Engineer: The target is the peptidoglycan-binding protein CsiV from a Gammaproteobacteria bacterium, possibly one domain of it: MSRYLAILLALLATSLAAEEAPAPPQFDIELIVFRHLTPDDSELQVERNEEDEEQRIRRRRFPPLAPEELRLGNISQKLLRSRDWSPILHYGWRQPVEGREDAPAVSVAGNRRGGYAAGTVRVSLERFLRLELDLQMDPGTGISYTLQQARRLRSGQIHYFDHPQFGVIALISRAPSDG

The starting design is a 70-residue minibinder: DEDDYDEYDDDEDDDDEDDDDEDDENLTAFERAMVRQMRRSGYIRSRAQLEKTIRLARLLRREERKLKNQ

Folding the sequences together gives this model.
Amino acid sequence: MSRYLAILLALLATSLAAEEAPAPPQFDIELIVFRHLTPDDSELQVERNEEDEEQRIRRRRFPPLAPEELRLGNISQKLLRSRDWSPILHYGWRQPVEGREDAPAVSVAGNRRGGYAAGTVRVSLERFLRLELDLQMDPGTGISYTLQQARRLRSGQIHYFDHPQFGVIALISRAPSDG
Amino acid sequence: DEDDYDEYDDDEDDDDEDDDDEDDENLTAFERAMVRQMRRSGYIRSRAQLEKTIRLARLLRREERKLKNQ
């Protein structure tokens, strides 16, 4: 047998080993968007929204978490009963979380009691989880307020993103069924 | 006074979160970070807004502890 066969077999083995990259980890991403019912005592709290510059981020959709898979239900219920806050959106999904270059934008939207919230969420993982929010909220007045923030997060911890007119509560957790 | 909704439902966290609403020296590092984020937004915030943020932070902290104990 010629050495070409041995070289070919070595090339095939190398190529096969390079193809065995580990799959990205699966996470549950869960958000509550709520509006403030009692704005502070400042007379003017309206921010003029501006059109975002063009976004070139790819968008994807993932199946939503089932109601029994949501973890923030107690928080949503307490906000609903409060005099201070009104939940607009409580939504979660499961996705593989990739590096920042490959992270897709996930669209979210919801409305409740005249409030409307919508936008995109990007989650990436390099050394740390990173959450990027690009959200807007209209409390039913026709005026939209924008929150654009990015932050490193820890898995399993609740994080809060503040705005004078609304807030976002986020939880990113490892998916429980990694079967 | 409060709205009494917490008393109505007898939820797991009906232990009066607002008993420390004016004393931020009892805040955890998590709650202090939330207050700091609010202050860094650049918007003028009243004392009532600060107290509201502390109550929210305590709610979130308690719910986080419950999730970790599951």

Where do they meet?

Analyst: Binder helix 3 lays Leu56 and Leu60 on a hydrophobic patch formed by target Phe34, Ile75, Trp85, Ile158, Tyr160 and Ile169. Helix 2 and the following loop reach the target's stretch from Tyr160 to Pro164, and target Asp84 and Asp162 offer negative charges. Every structure and effect on binding here is computed, reflecting a prediction model's judgment of the interface rather than a measurement.

Engineer: How does a candidate with Asp11Tyr, Glu12Gln, Leu60His and Glu64Leu fare?

Analyst: It scores far below the start, and no reliable pose emerges. Binder Leu60 ordinarily sits against target Ile75, Ile158 and Ile169, where a polar histidine plausibly fits poorly. A leucine side chain also cannot replace binder Glu64's hydrogen bond to the target's Ile158 backbone. Positions 11 and 12 have no stable contacts to lose, but no mutation is isolated.

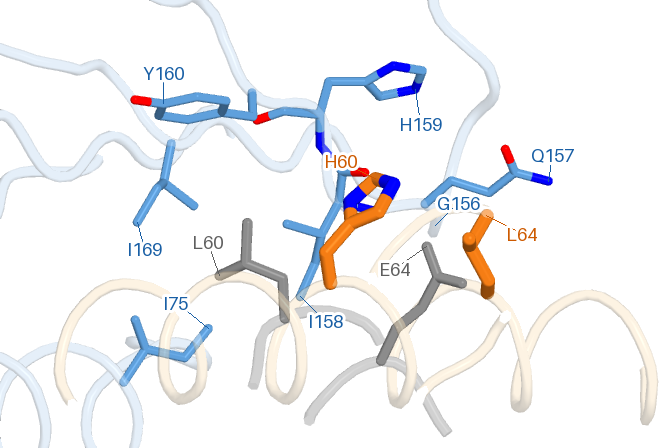
Leu60His and Glu64Leu near target Ile75, Ile158 and Ile169, with old side chains gray, new ones orange and target residues blue. The close-ups each come from a single predicted structure, whose polar contacts are dashed; the text counts only contacts that most of the models share.

Engineer: What about Asp9Glu?

Analyst: Computed binding stays about level. The longer acid grazes target Phe128 and Arg152, where aspartate has no lasting contact, apparently too lightly to matter. The start remains the running best.

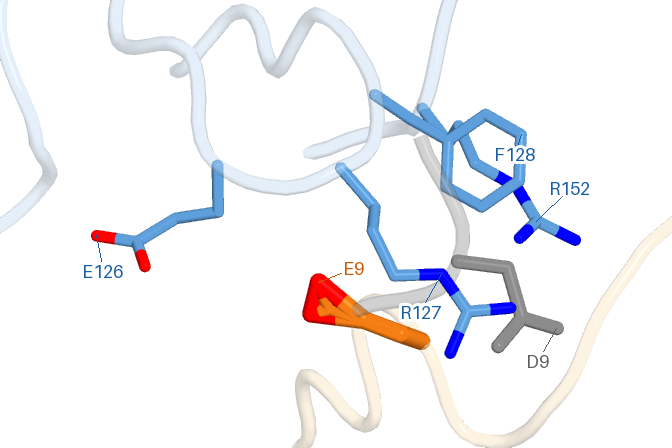
Asp9Glu beside target Phe128 and Arg152.

Engineer: And Asp13Gln?

Analyst: It scores about the same as the start and is not kept. Neither side chain holds onto the target. The pose shifts, and binder Gln37 loses its hydrogen bond to target Arg151 without evident cost.

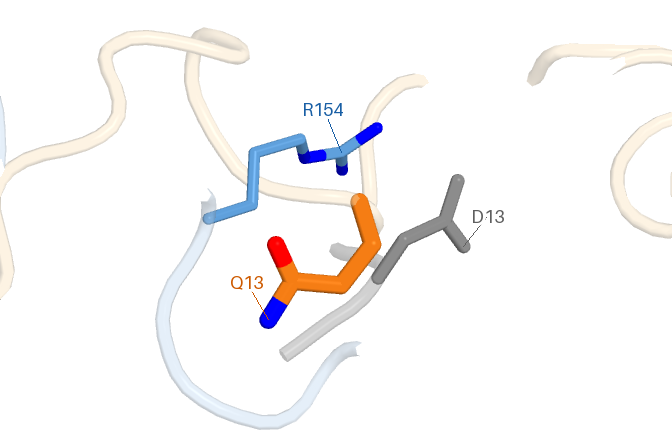
Asp13Gln with target Arg154.

Engineer: What happens with Met34Arg, Tyr43Leu, Glu63Tyr and Leu67Phe?

Analyst: Computed binding goes down sharply, so the start stands. The original residues rest on target Tyr160, Pro164, Ile75 and Arg71, respectively, while the candidate cannot be placed with confidence. Added charge at 34 or bulky rings on helix 3 might disrupt that packing, but their effects cannot be separated.

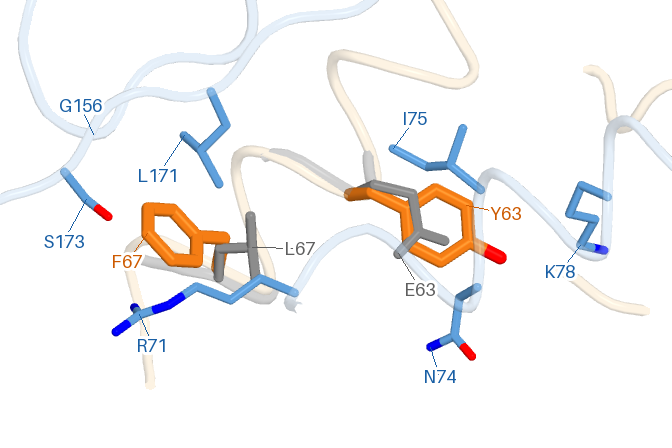
Leu67Phe and Glu63Tyr near target Arg71, Ile75 and Lys78.

Engineer: How about Arg55Trp, Leu56Ser, Glu63Arg and Glu64Ala?

Analyst: This candidate is predicted to bind far worse than the start, with no dependable pose. It removes binder Arg55's salt bridge to target Asp84 and the Glu64 side chain lying along target Gln157 and Ile158. Small, polar serine is also unlikely to fill binder Leu56's place against target Phe34, Trp85 and Tyr160. Any of these could contribute.

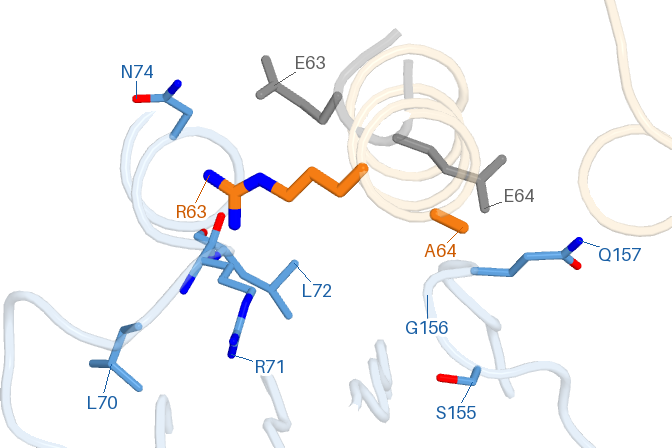
Glu63Arg and Glu64Ala near target Arg71, Asn74 and Gln157.

Engineer: What do Asp13Glu, Gln37Glu, Tyr43Trp and Leu60Pro do?

Analyst: Together they score far below the start, leaving the pose uncertain. Proline is a natural suspect, since it can distort helix 3 and gives up leucine's fit among the target's isoleucines. However, binder Gln37's hydrogen bonds to target Gln149 and Arg151, and Tyr43's contact with target Pro164, may suffer too.

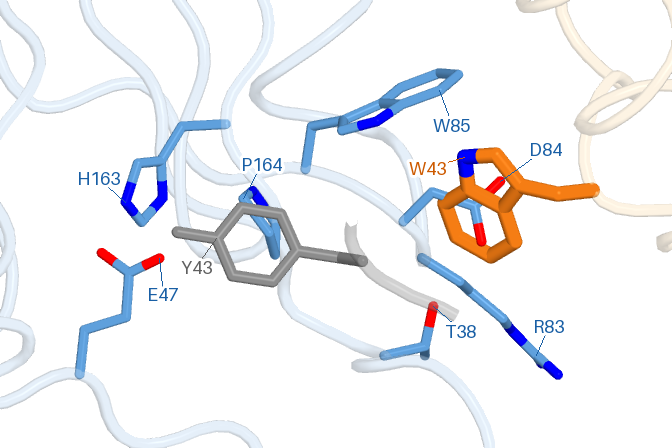
Tyr43Trp near target Trp85, His163 and Pro164.

Engineer: And Glu12Gly, Ile44Lys, Arg45Gln and Leu59Ile?

Analyst: Computed binding is essentially unchanged, and the start stays. Binder position 45 loses its salt bridge to target Asp162, and Ile59 only brushes target Lys78, which leucine leans on. Meanwhile binder Glu63 gains contact with target Asn74 in a shifted pose. The lost contacts may be dispensable, or the changes may offset one another.

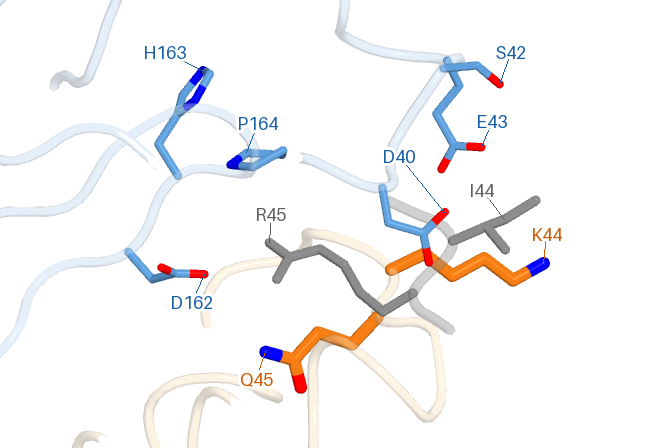
Arg45Gln and Ile44Lys near target Asp40, Asp162 and Pro164.

Engineer: What does Tyr43Asn do?

Analyst: It scores above the start and becomes the running best. Where tyrosine simply rests on target Pro164, asparagine keeps that contact and hydrogen bonds to target His36, Asp162 and the His163 backbone. Its small amide, both donor and acceptor, seems suited to this polar spot. The pose also shifts: binder Gln37 reaches target Tyr160 and the Asp162 backbone, and binder Met38 meets target His36, while binder Arg45 loses its salt bridge.

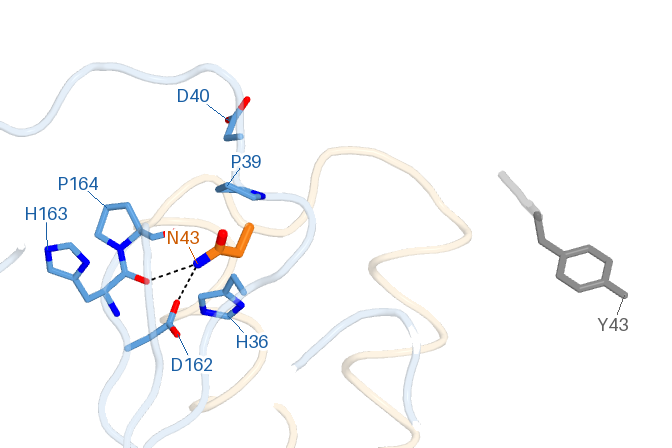
Tyr43Asn among target His36, Asp162, His163 and Pro164.

Engineer: From there, what about Tyr5Leu, Glu7Tyr, Met34Leu and Asn43Phe?

Analyst: Computed binding goes far down, so Asn43 stays. Positions 5 and 7 remain unengaged, and Leu34 keeps methionine's contact with target Tyr160. Phenylalanine lies against target Asp162, His163 and Pro164 but cannot make asparagine's hydrogen bonds. Binder Gln37 also loses its bonds to the target backbone at Tyr160 and Asp162. Those polar losses are a plausible cause, though no single mutation can be blamed.

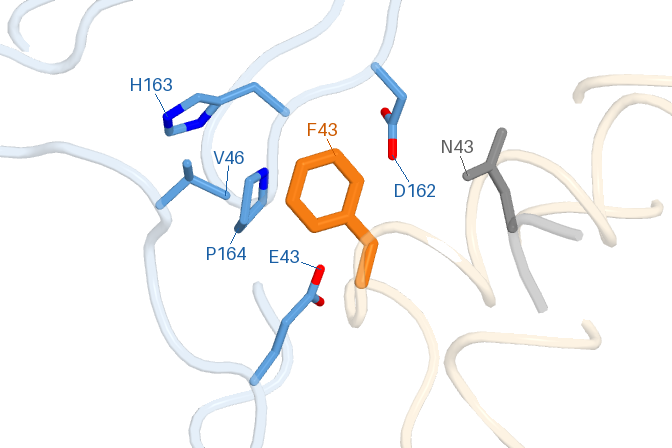
Asn43Phe beside target Asp162, His163 and Pro164.

Engineer: How does Lys52Glu compare?

Analyst: It scores level with the running best and is not adopted. A salt bridge to target Asp84 becomes a close pairing of negative charges. New packing against target Trp85, and a hydrogen bond from binder Arg45 to the target's Thr38 backbone, may compensate.

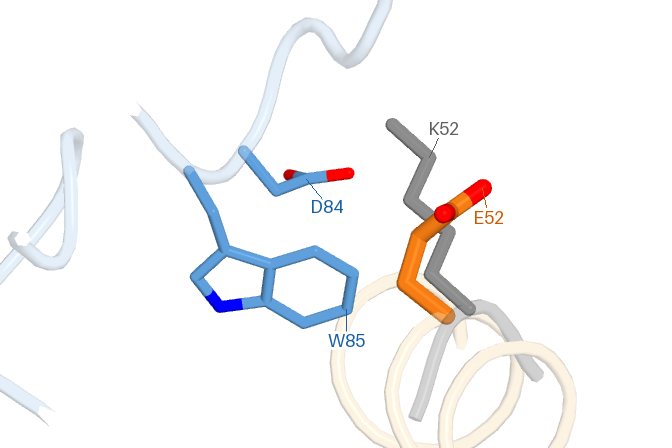
Lys52Glu beside target Asp84 and Trp85.

Engineer: And Glu64Gln?

Analyst: It is predicted to bind worse than the running best and is set aside. Both side chains lie against target Gln157 and Ile158 and hydrogen bond to the latter's backbone. A charge disappears and the pose moves, but the contacts do not explain the drop.

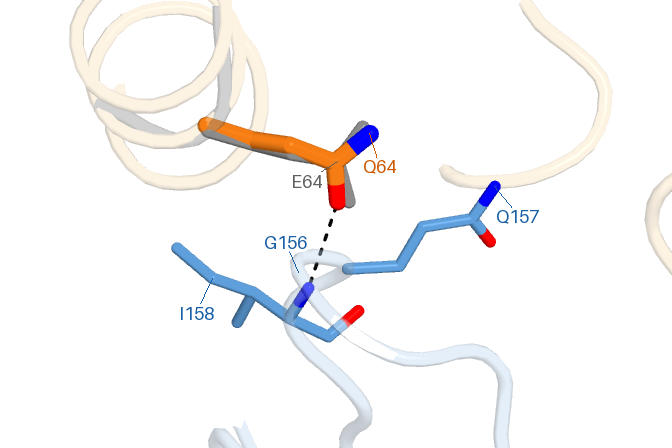
Glu64Gln beside target Gly156, Gln157 and Ile158.

Engineer: What about Ser41Lys?

Analyst: That scores below the running best, so serine stays. Serine hydrogen bonds to target Asp162 and tucks against His163 and Pro164, whereas lysine bonds to target Gln149 instead. As the pose shifts, binder Gln37 loses its packing on target Tyr160 and its bond to the Asp162 backbone. Lysine may be too long here, despite the nearby acid.

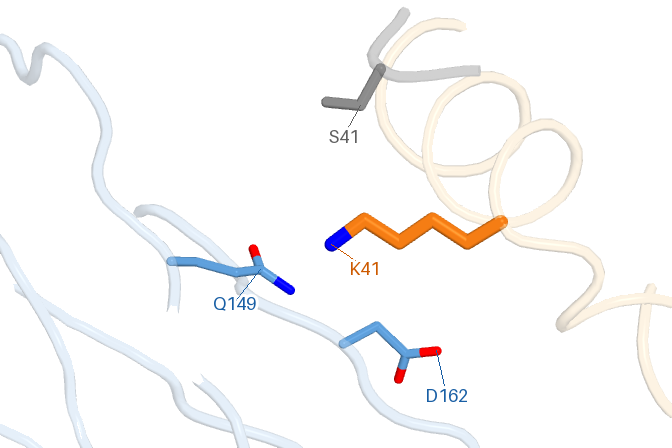
Ser41Lys with target Gln149 and Asp162.

Engineer: What happens with Met38Ala, Asn43Tyr, Lys52Glu and Glu64Gln?

Analyst: Computed binding goes up, making this the running best. Binder Glu52 trades lysine's salt bridge for hydrogen bonds to target His36, Thr38 and Trp85, while binder Arg55 pairs with target Asp84. Binder Gln64 bonds to the target backbone at Gly156 as well as Ile158. Ala38 gives up methionine's packing on target His36 and Tyr160, and the restored Tyr43 touches target His36 and Pro164 without asparagine's hydrogen bonds.

Alone, Lys52Glu is neutral and Glu64Gln unfavorable, so context seems to matter. Perhaps the smaller residue at 38 lets the helices settle differently, but no candidate isolates that.

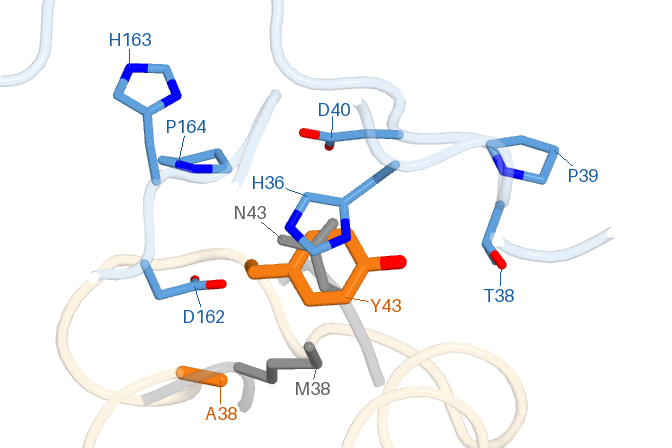
Asn43Tyr and Met38Ala near target His36, Asp162 and Pro164.

Engineer: On that design, what does Gln49Arg do?

Analyst: It scores far below the running best and is dropped. Glutamine rests on target Thr38 and bonds to the Pro39 backbone. Arginine instead forms a salt bridge with target Asp162 and bonds to target His36 and the backbone of His163 and Pro164. However, the binder shifts, and its Gln37 loses the backbone bonds to target Tyr160 and Asp162. The attractive local contacts seem to cost a more valuable arrangement.

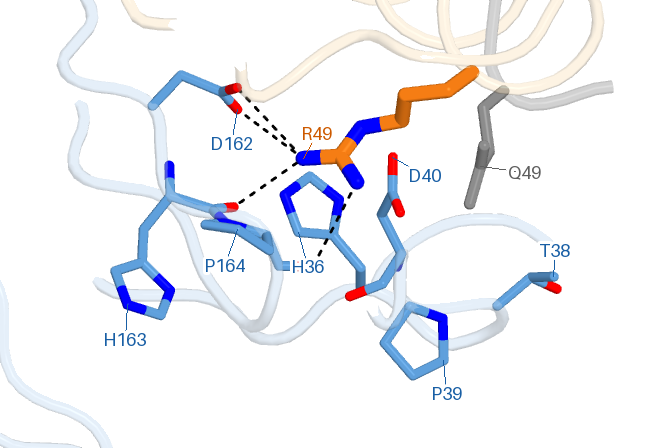
Gln49Arg among target His36, Thr38, Pro39 and Asp162.

Engineer: And Asp3Phe?

Analyst: Computed binding holds steady, and the mutation is not carried forward. Neither residue engages the target. Elsewhere, binder Gln37 gains contact with target Phe161, and binder Arg45 loses a salt bridge to target Asp40.

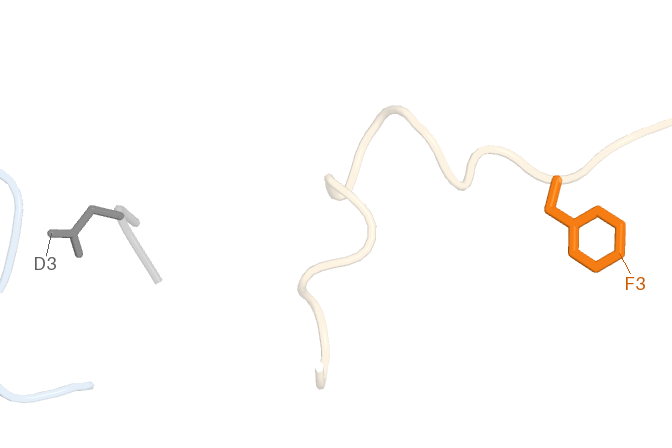
Asp3Phe, with no target residue close enough to draw.

Engineer: Which design is best overall?

Analyst: The one differing from the start by Met38Ala, Lys52Glu and Glu64Gln, with position 43 back at tyrosine. It has a confidently modelled interface and is predicted to bind far better than the start: DEDDYDEYDDDEDDDDEDDDDEDDENLTAFERAMVRQARRSGYIRSRAQLEETIRLARLLRREQRKLKNQ

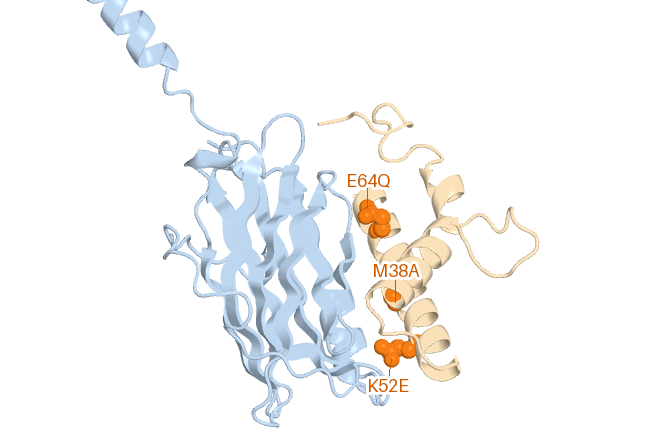
The final complex, with the target pale blue, the binder pale orange and side chains that differ from the start as orange spheres.

Engineer: So what does this target want from a binder?

Analyst: The predictions favor an intact helix 3 with leucines at binder positions 56 and 60 covering the hydrophobic patch, though replacements there appear only alongside other mutations. Binder Met34 and Leu67 extend that packing.

Around it, they favor well-placed polar groups: binder Gln37 bonding to the target backbone at Tyr160 and Asp162, a small Ser41 at target Asp162, and Arg55 opposite target Asp84. Binder Glu52 and Gln64 add hydrogen bonds in the company of Ala38 and Tyr43, and position 43 accepts asparagine or tyrosine depending on its surroundings.

They disfavor long, positive side chains at binder positions 41 and 49, probably polar residues or proline in place of the central leucines, and shifts that pull binder Gln37 off the target backbone. Single mutations tried in the binder's acidic N-terminal stretch make little predicted difference.